Q: The target is the molybdate transport system regulatory protein from Alphaproteobacteria.

Target sequence: MPTLSIRIKFGPKGHIGPGKVELLEQIAAFGSISAGARQMGMSYKRAWDLIEEMNALFGKPVLDTQKGGRKGGGAQLTQIGLAVVSRFRAVERAALAVAEPHMAGLQAEMNDSSG

Starting nanobody, numbered sequentially along its chain: QVQLQESGGGLVQAGGSLRLSCTTSGFTSDDYLMSWFRQAPGEEREFVGAIFVFSGRTYYADSVKGRFTISRDNAKNTFYLQMNSLKTEDTAVYYCAALYLDLEEKKLSNYWGQGTQVTVSS

In silico complex, binder last:
């Protein structure tokens, strides 16, 4: 079954794609930037860079690291952070629903159909 | 009012299975993260697993991966934690929790259930 990958570009301001959104999901689920980065097999520095890109894009922090943060740097999604995750996945779901018959049509062109 | 209530805890033999329920009410959208946590006596609360409700994407702690599964009922008012191949170290009080964005209040809120005891005997 084919898959659909979506990236939303905001011109020179930046972009949001599945990698950044999954990073937010992993951090939210596991409760820290380092844990989320580890789950994705990326360095802490790379994870931090991606977070800062999102902060710059939206003009507000996507994570709250001041609440209960102790050693290990606890983190949870801010209002914007959760909205980014929810809205991006909503875009994916809506696009996939419209794209499915066309992706199936493309897949049919790849197969030698029998009669 | 948003409310969460766990049920389904009890005593089970090691190697057995148990299904916990988290009944939800008062949510007006699926824009939330629902998580399961557990806490053994004298221990800090430990993450078990989570589901991003709108997308259905799930995540699990390494200690339970492959043994525990989160799902939601068709009526969309109950989440399940299916726990298989239980070990004595799974003994704990299990909590469901939600991180919910209230769009009218523009406020992010955390809600917690009261907990349900799971005891795994050897």
């Amino acid at each position: 079954m084919p898959t659909l990958s979506i990236r939303i570009k905001f011109g020179p301001k930046g972009h949001i794609g599945p990698g950044k959104v999954e990073l937010l999901e992993q951090i939210a689920a596991f409760g820290s930037i380092s844990a989320g980065a580890r789950q994705m097999g990326m360095s802490y520095k790379r994870a931090w860079d991606l977070i800062e890109e999102m902060n710059a894009l939206f003009g507000k922090p996507v994570l709250d690291t001041q609440k209960g943060g102790r050693k290990g740097g606890g983190a949870q999604l801010t209002q914007i952070g959760l909205a980014v995750v929810s809205r991006f996945r909503a875009v994916e779901r809506a696009a996939l629903a419209v794209a499915e018959p066309h992706m199936a049509g493309l897949q049919a062109e790849m197969n030698d159909s029998s009669g | 009012q948003v409310q969460l209530q766990e049920s389904g805890g009890g005593l089970v033999q090691a190697g057995g299975s148990l299904r916990l329920s988290c009944t939800t009410s008062g949510f007006t959208s699926d824009d939330y993260l629902m998580s399961w946590f557990r806490q053994a006596p004298g221990e800090e609360r430990e993450f078990v697993g989570a589901i991003f409700v709108f997308s259905g994407r799930t995540y699990y702690a390494d200690s339970v991966k492959g043994r525990f599964t989160i799902s939601r009922d068709n009526a969309k008012n109950t989440f399940y934690l299916q726990m298989n191949s239980l070990k004595t170290e799974d003994t704990a009080v299990y909590y469901c929790a939600a991180l919910y964005l209230d769009l009218e209040e523009k406020k992010l809120s955390n809600y917690w259930g009261q907990g349900t005891q799971v005891t795994v005997s050897s």

A: All the structures and binding outcomes here come from computation, not measurement.

Q: The first trial makes F52V, R57N and Y100F in the binder. What do the original residues touch, and what happens?

A: In CDR2, Phe52 rests against the target's Glu25, Leu77 and Val85, while Arg57 forms salt bridges with target Glu22 and Glu25 and lies against like-charged Arg89. Tyr100 in CDR3 has no steady contact. The variant comes out far behind in the prediction, with no reliable pose. Losing both a ring and a positive charge may explain this, though their effects cannot be separated.

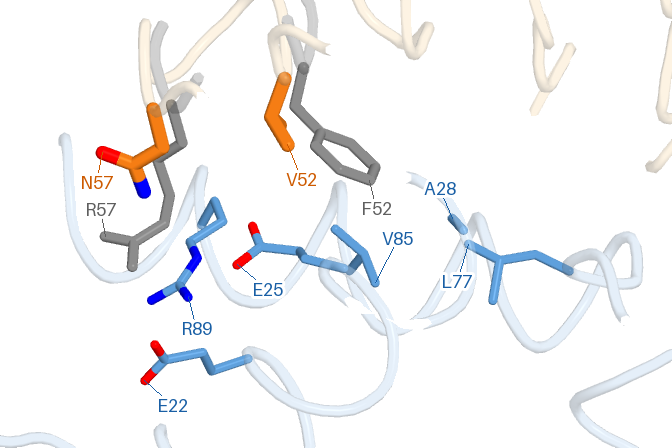
R57N and F52V are shown near target Glu22, Glu25, Leu77 and Val85, with old side chains gray, new ones orange and target residues blue. Dashes in these pictures mark polar contacts in a single prediction; the text counts only contacts that most of the models share.

Q: What about F52R alone, replacing that same ring?

A: By the model, it is far less likely to bind than the start, which remains the current lead. It cannot be placed confidently. Despite nearby Glu25, the target's Leu77 and Val85 probably make this site too hydrophobic for a charge.

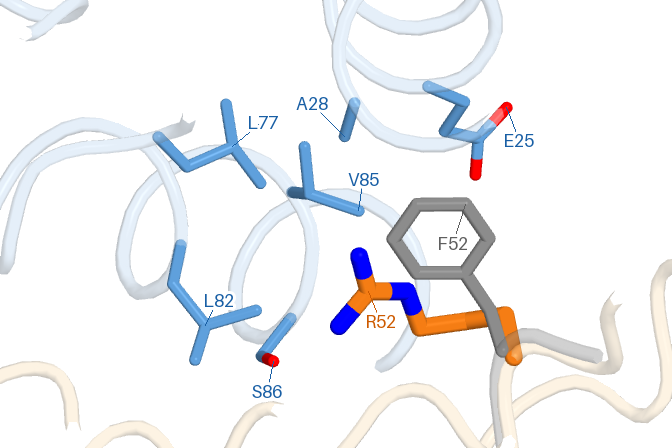
F52R is laid onto the earlier pose near target Glu25, Leu77 and Val85.

Q: Does M34L matter, given that Met34 in CDR1 has no steady target contact?

A: It is expected to help, and becomes the current lead. Leu34 has no steady contact either, and binder Arg57 loses its salt bridge to target Glu22, so the contacts do not explain the gain.

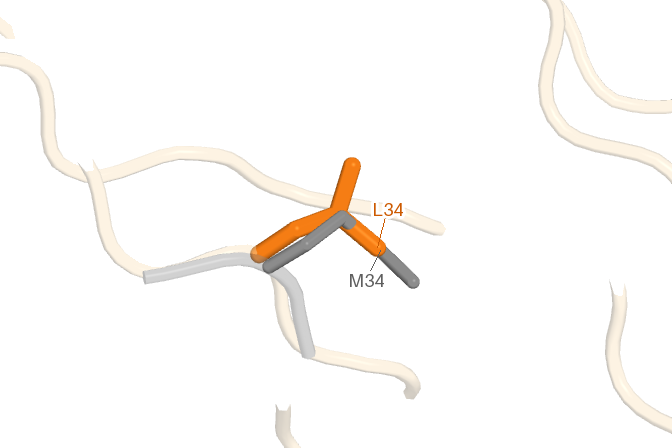
M34L is shown with no target residue close enough to draw.

Q: Asp31 in CDR1 hydrogen-bonds to target Ser86. How does D31N fare?

A: It comes out ahead in the prediction and is carried forward. Asn31 keeps the bond without the charge, while binder Phe54 leaves target Ala90 and gains Leu82, Val85 and Ser86. A neutral residue may let the neighboring loop settle better against this helix.

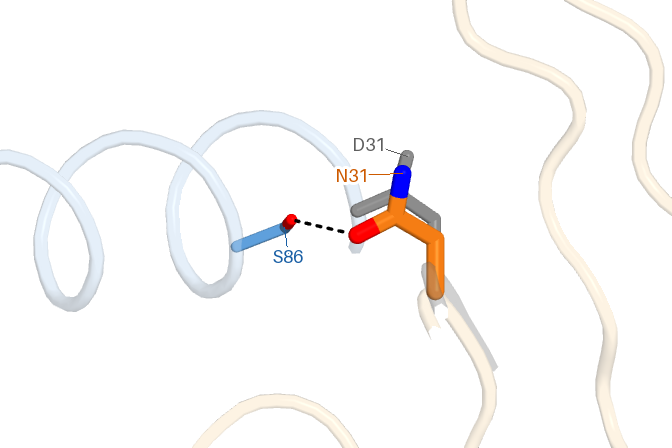
D31N is shown beside target Ser86.

Q: In CDR3, Leu103 lies against target Ala83 and Arg87. What does L103F do?

A: The prediction is about level, so the current lead stays. Phe103 keeps both contacts and adds target Ser86, but binder Phe54 loses its backbone hydrogen bond to target Arg93. These changes may offset each other.

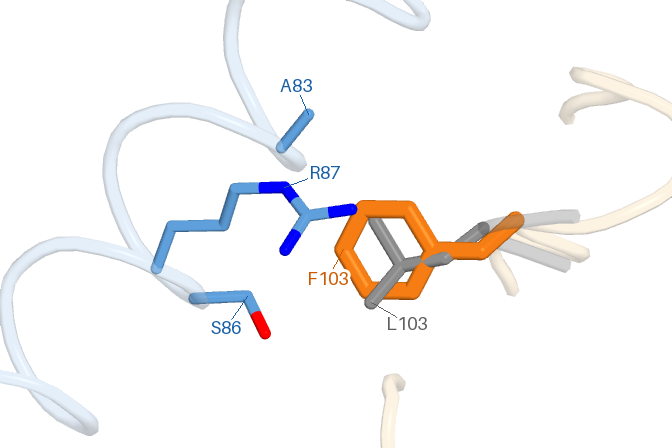
L103F is shown with target Ala83, Ser86 and Arg87.

Q: Suppose L103F comes with Y59F and L99I?

A: Tyr59 in CDR2 hydrogen-bonds to target Glu25 and covers Glu25, Gln26, Ala29 and Phe30; Leu99 in CDR3 meets target Gln76 and Leu82. The combination is expected to hurt greatly. Phe59 retains the packing but lacks the bonding hydroxyl, and Ile99 only grazes target Leu82. Binder Asn31 also loses its hydrogen bond, and Phe54 shifts along the target helix. Any of these could contribute.

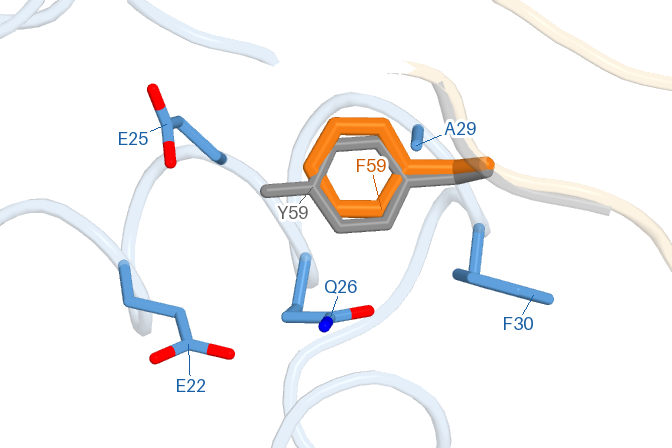
Y59F is shown among target Glu25, Gln26, Ala29 and Phe30.

Q: Leu101 in CDR3 contacts target Gln79, Leu82 and Ala83. What follows from L101T?

A: The model makes this variant less likely to bind. Thr101 merely brushes target Gln79, and binder Phe54 trades target Leu82, Val85 and Ser86 for Ala90. Threonine seems too short and polar to cover leucine's patch.

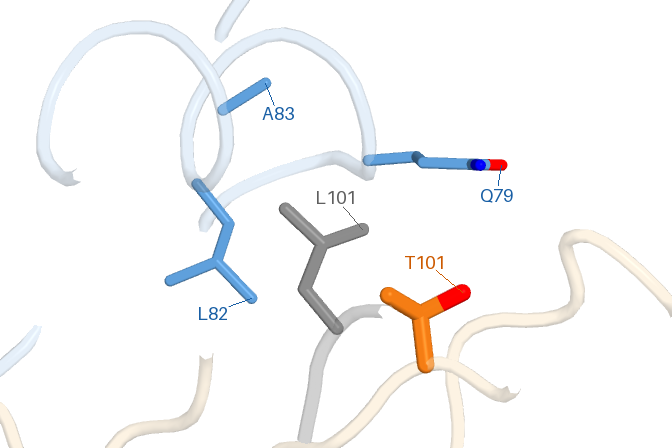
L101T is shown against target Gln79, Leu82 and Ala83.

Q: How about F52W, L103I and N110L together?

A: In the current lead, Phe52 touches target Glu25 and Val85, Leu103 touches Ala83 and Arg87, and Asn110 skims Gln76. The trio comes out behind in the prediction. Trp52 adds target Ala28, Leu77 and Leu82, but Ile103 has no steady contact, Leu110 remains marginal, and binder Asn31 loses its hydrogen bond. The larger ring may disturb the surrounding fit, although it is not tested alone.

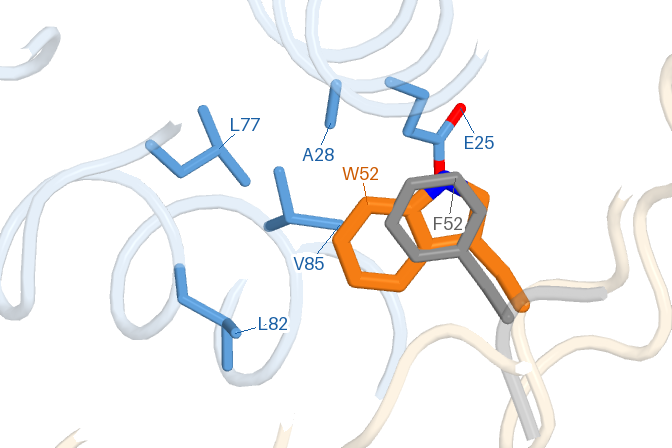
F52W is shown with target Glu25, Ala28, Leu77, Leu82 and Val85.

Q: And N31Y, F52Y and L108N?

A: These replace Asn31, bonded to target Ser86, the same Phe52 ring, and CDR3's Leu108, which leans on target Thr78 and Gln79. Together they are expected to hurt badly, and no dependable pose emerges. Bulk at position 31 or added polarity at either hydrophobic position could be responsible.

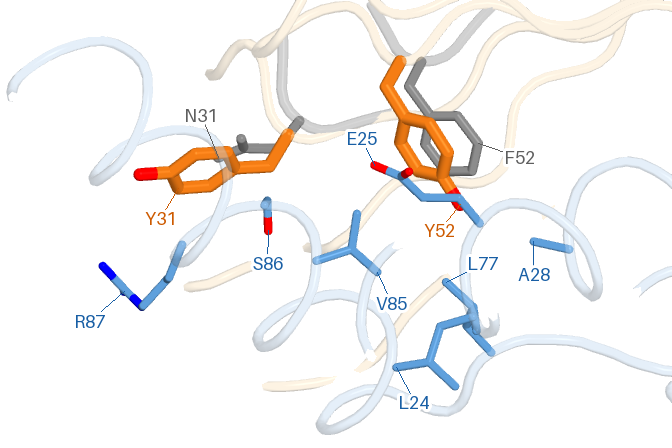
F52Y and N31Y are shown near target Glu25, Leu77, Val85 and Ser86.

Q: What if only that leucine beside target Thr78 and Gln79 changes, through L108M?

A: Binding becomes less likely, by the model. Met108 keeps target Thr78 but exchanges Gln79 for Leu82. Branched leucine may fit here better than the more flexible methionine.

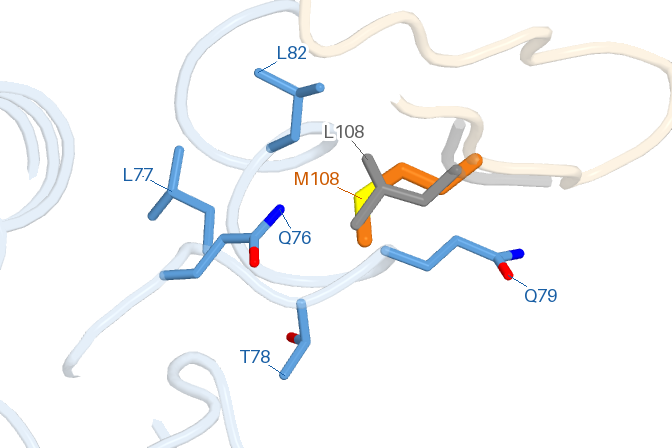
L108M is shown near target Thr78, Gln79 and Leu82.

Q: The next trial combines L33Y, F54I and L103F. What changes?

A: Leu33 in CDR1 touches target Ala28. Phe54 in CDR2 lies along target Leu82, Val85, Ser86 and Arg89, with a backbone hydrogen bond to Arg93, and Leu103 meets target Ala83 and Arg87. This variant comes out ahead in the prediction and becomes the current lead.

Tyr33 and Phe103 keep their predecessors' contacts. Ile54 sits on target Ser86, Arg89 and Ala90 and preserves the backbone bond, while binder Asn31 now touches Ser86 without hydrogen bonding. Since L103F alone makes little difference, a better fit at 33 or 54 seems likelier, but neither is isolated.

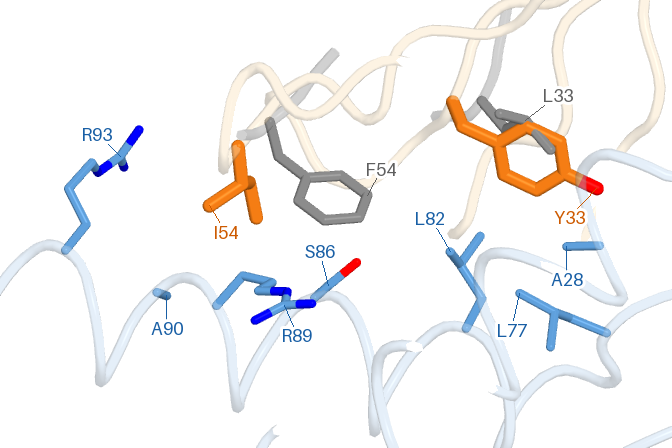
F54I and L33Y are shown with target Ala28, Ser86, Arg89, Ala90 and Arg93.

Q: With binder Phe103 now against target Ala83 and Arg87, what does F103D do?

A: It is about as likely to bind, by the model, and is not kept. Asp103 replaces the packing with a salt bridge to target Arg87, and binder Asn31 loses contact with Ser86. Charge pairing apparently compensates for the lost packing.

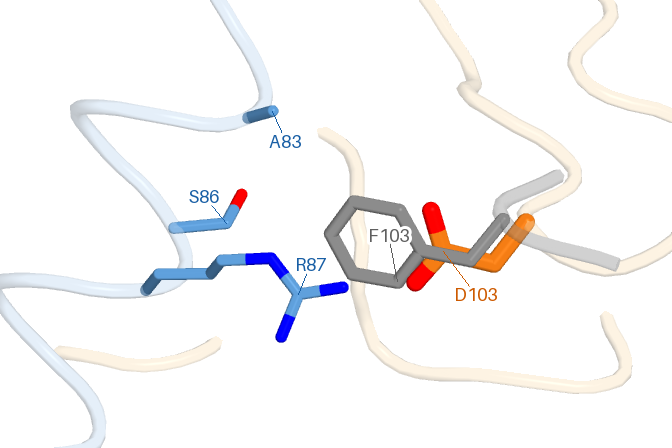
F103D is shown beside target Ala83, Ser86 and Arg87.

Q: And I54M, where the isoleucine touches target Ser86, Arg89 and Ala90?

A: It is expected neither to help nor to hurt, so Ile54 stays. Met54 loses target Ser86 but keeps the other contacts and the backbone bond to Arg93, which gains a salt bridge with binder Asp30. A backbone bond needs no particular side chain, which may explain the tolerance.

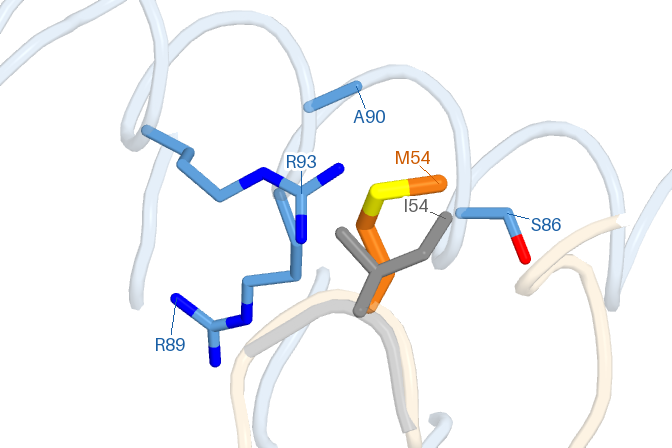
I54M is shown along target Ser86, Arg89, Ala90 and Arg93.

Q: Binder Tyr33 rests on target Ala28. How does Y33P turn out?

A: It falls far behind in the prediction, without a convincing pose. Proline removes the aromatic ring and constrains the backbone, so it could spoil either packing or loop shape.

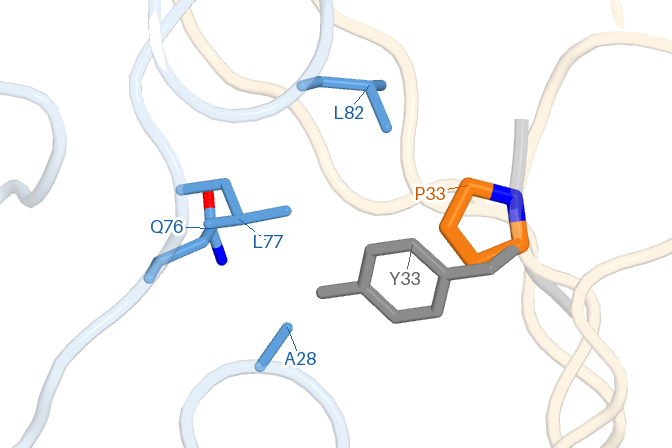
Y33P is laid onto the earlier pose near target Ala28, Gln76, Leu77 and Leu82.

Q: What about Y33T, I54F and F103I?

A: These alter the contact with target Ala28 and those along the helix from Ala83 to Arg93. The model finds binding far less likely and gives no trustworthy placement. Earlier leads accommodate Phe54, so suspicion falls more on the small Thr33 or on Ile103, without proof for either.

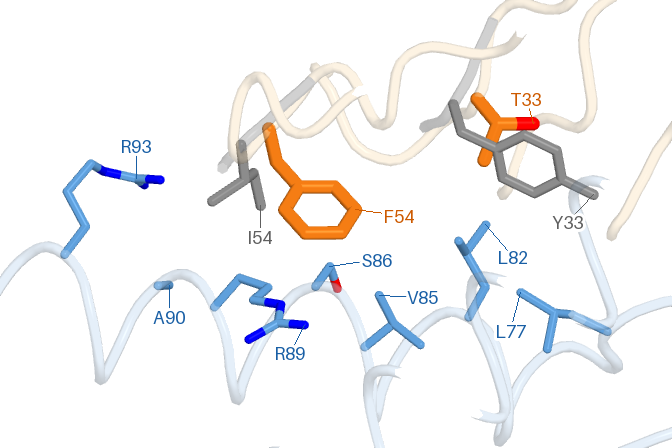
I54F and Y33T are shown near target Leu77, Leu82, Ser86 and Arg89.

Q: How do Y33R, A50I and F103M fare?

A: Besides Tyr33 on target Ala28 and Phe103 on Ala83 and Arg87, this changes CDR2's Ala50, which just reaches target Ala29. The set is expected to hurt severely, and the pose is unresolved. A charge at 33 or crowding at 50 is a plausible cause.

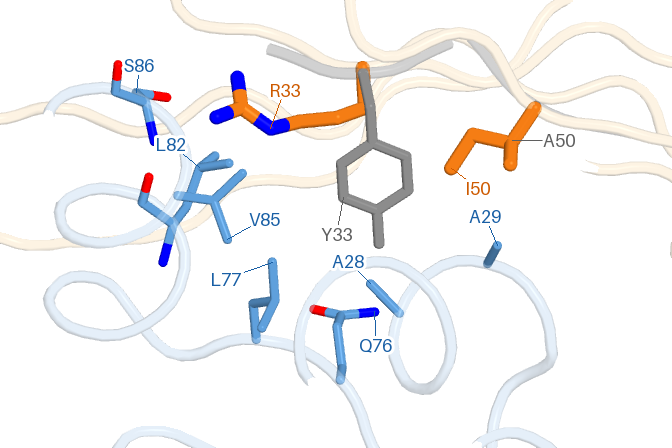
Y33R and A50I are laid onto the earlier pose near target Ala28, Ala29, Leu77 and Leu82.

Q: Y33H puts a different ring at the position facing target Ala28. What is the result?

A: The prediction puts it far behind the current lead, with no settled pose. Histidine is smaller than tyrosine and quite polar. Since leucine serves here in earlier leads, hydrophobic surface probably matters more than simply having a ring.

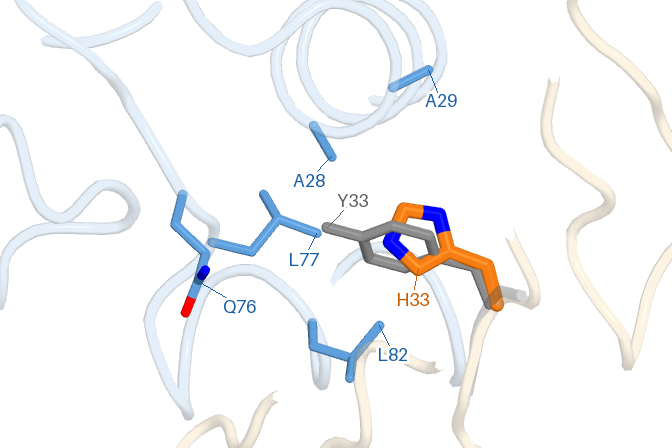
Y33H is laid onto the earlier pose near target Ala28, Ala29, Leu77 and Leu82.

Q: Glu105 in CDR3 has no steady target contact. Does reversing its charge with E105R matter?

A: It comes out roughly even in the prediction and is not adopted. Arg105 also finds no lasting partner, which probably explains the indifference.

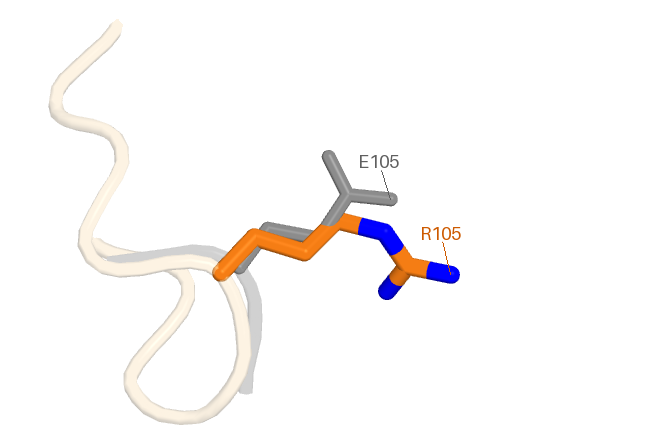
E105R is shown with no target residue within drawing range.

Q: Binder Tyr59 hydrogen-bonds to target Glu25 and lies over Glu25, Gln26 and Ala29. What does Y59N do?

A: It is expected to hurt a great deal. Asn59 bonds to target Gln26 instead and touches Ala29 and Phe30, while binder Ile54 loses target Ser86 and Arg89. The variant containing Y59F also lacks the Glu25 bond, suggesting that tyrosine's ability to reach that carboxylate matters.

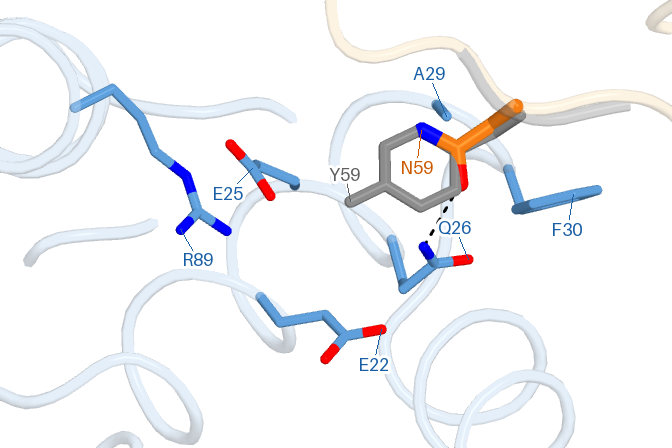
Y59N is shown among target Glu25, Gln26, Ala29 and Phe30.

Q: Which design is best overall?

A: The one carrying D31N, L33Y, M34L, F54I and L103F. It comes out far ahead of the start in the prediction, with a confidently modelled interface.

Its sequence: QVQLQESGGGLVQAGGSLRLSCTTSGFTSDNYYLSWFRQAPGEEREFVGAIFVISGRTYYADSVKGRFTISRDNAKNTFYLQMNSLKTEDTAVYYCAALYLDFEEKKLSNYWGQGTQVTVSS

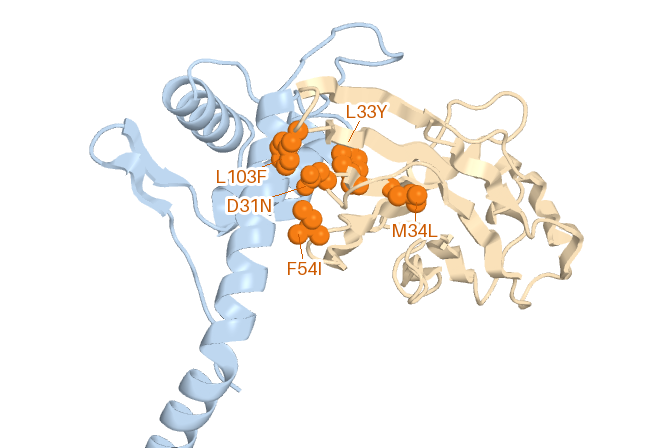
The final complex is shown with the target pale blue, the binder pale orange and side chains that differ from the start as orange spheres.

Q: What does this target want from a binder?

A: The predictions favor hydrophobic coverage of two helical stretches and an adjoining loop, supported by well-placed polar groups. Along target Glu22 to Phe30, they favor binder Tyr59 for its ring and hydroxyl, and Phe52 spanning from target Glu25 to Val85. Binder Arg57 supplies salt bridges and framework Phe47 adds packing, though neither is tested alone. Position 33, opposite target Ala28, appears to need a sizeable, largely hydrophobic side chain such as tyrosine or leucine.

Along target Gln76 to Arg93, they favor leucines at binder 101 and 108, and possibly 99. Binder position 54 accepts isoleucine or methionine with its backbone bond intact, while 103 accepts leucine, phenylalanine or a salt-bridging aspartate. In CDR1, asparagine is preferred to aspartate at 31, and leucine to methionine at 34.

They argue against arginine at binder 52, proline or histidine at 33, short polar residues at 59 or 101, and methionine at 108.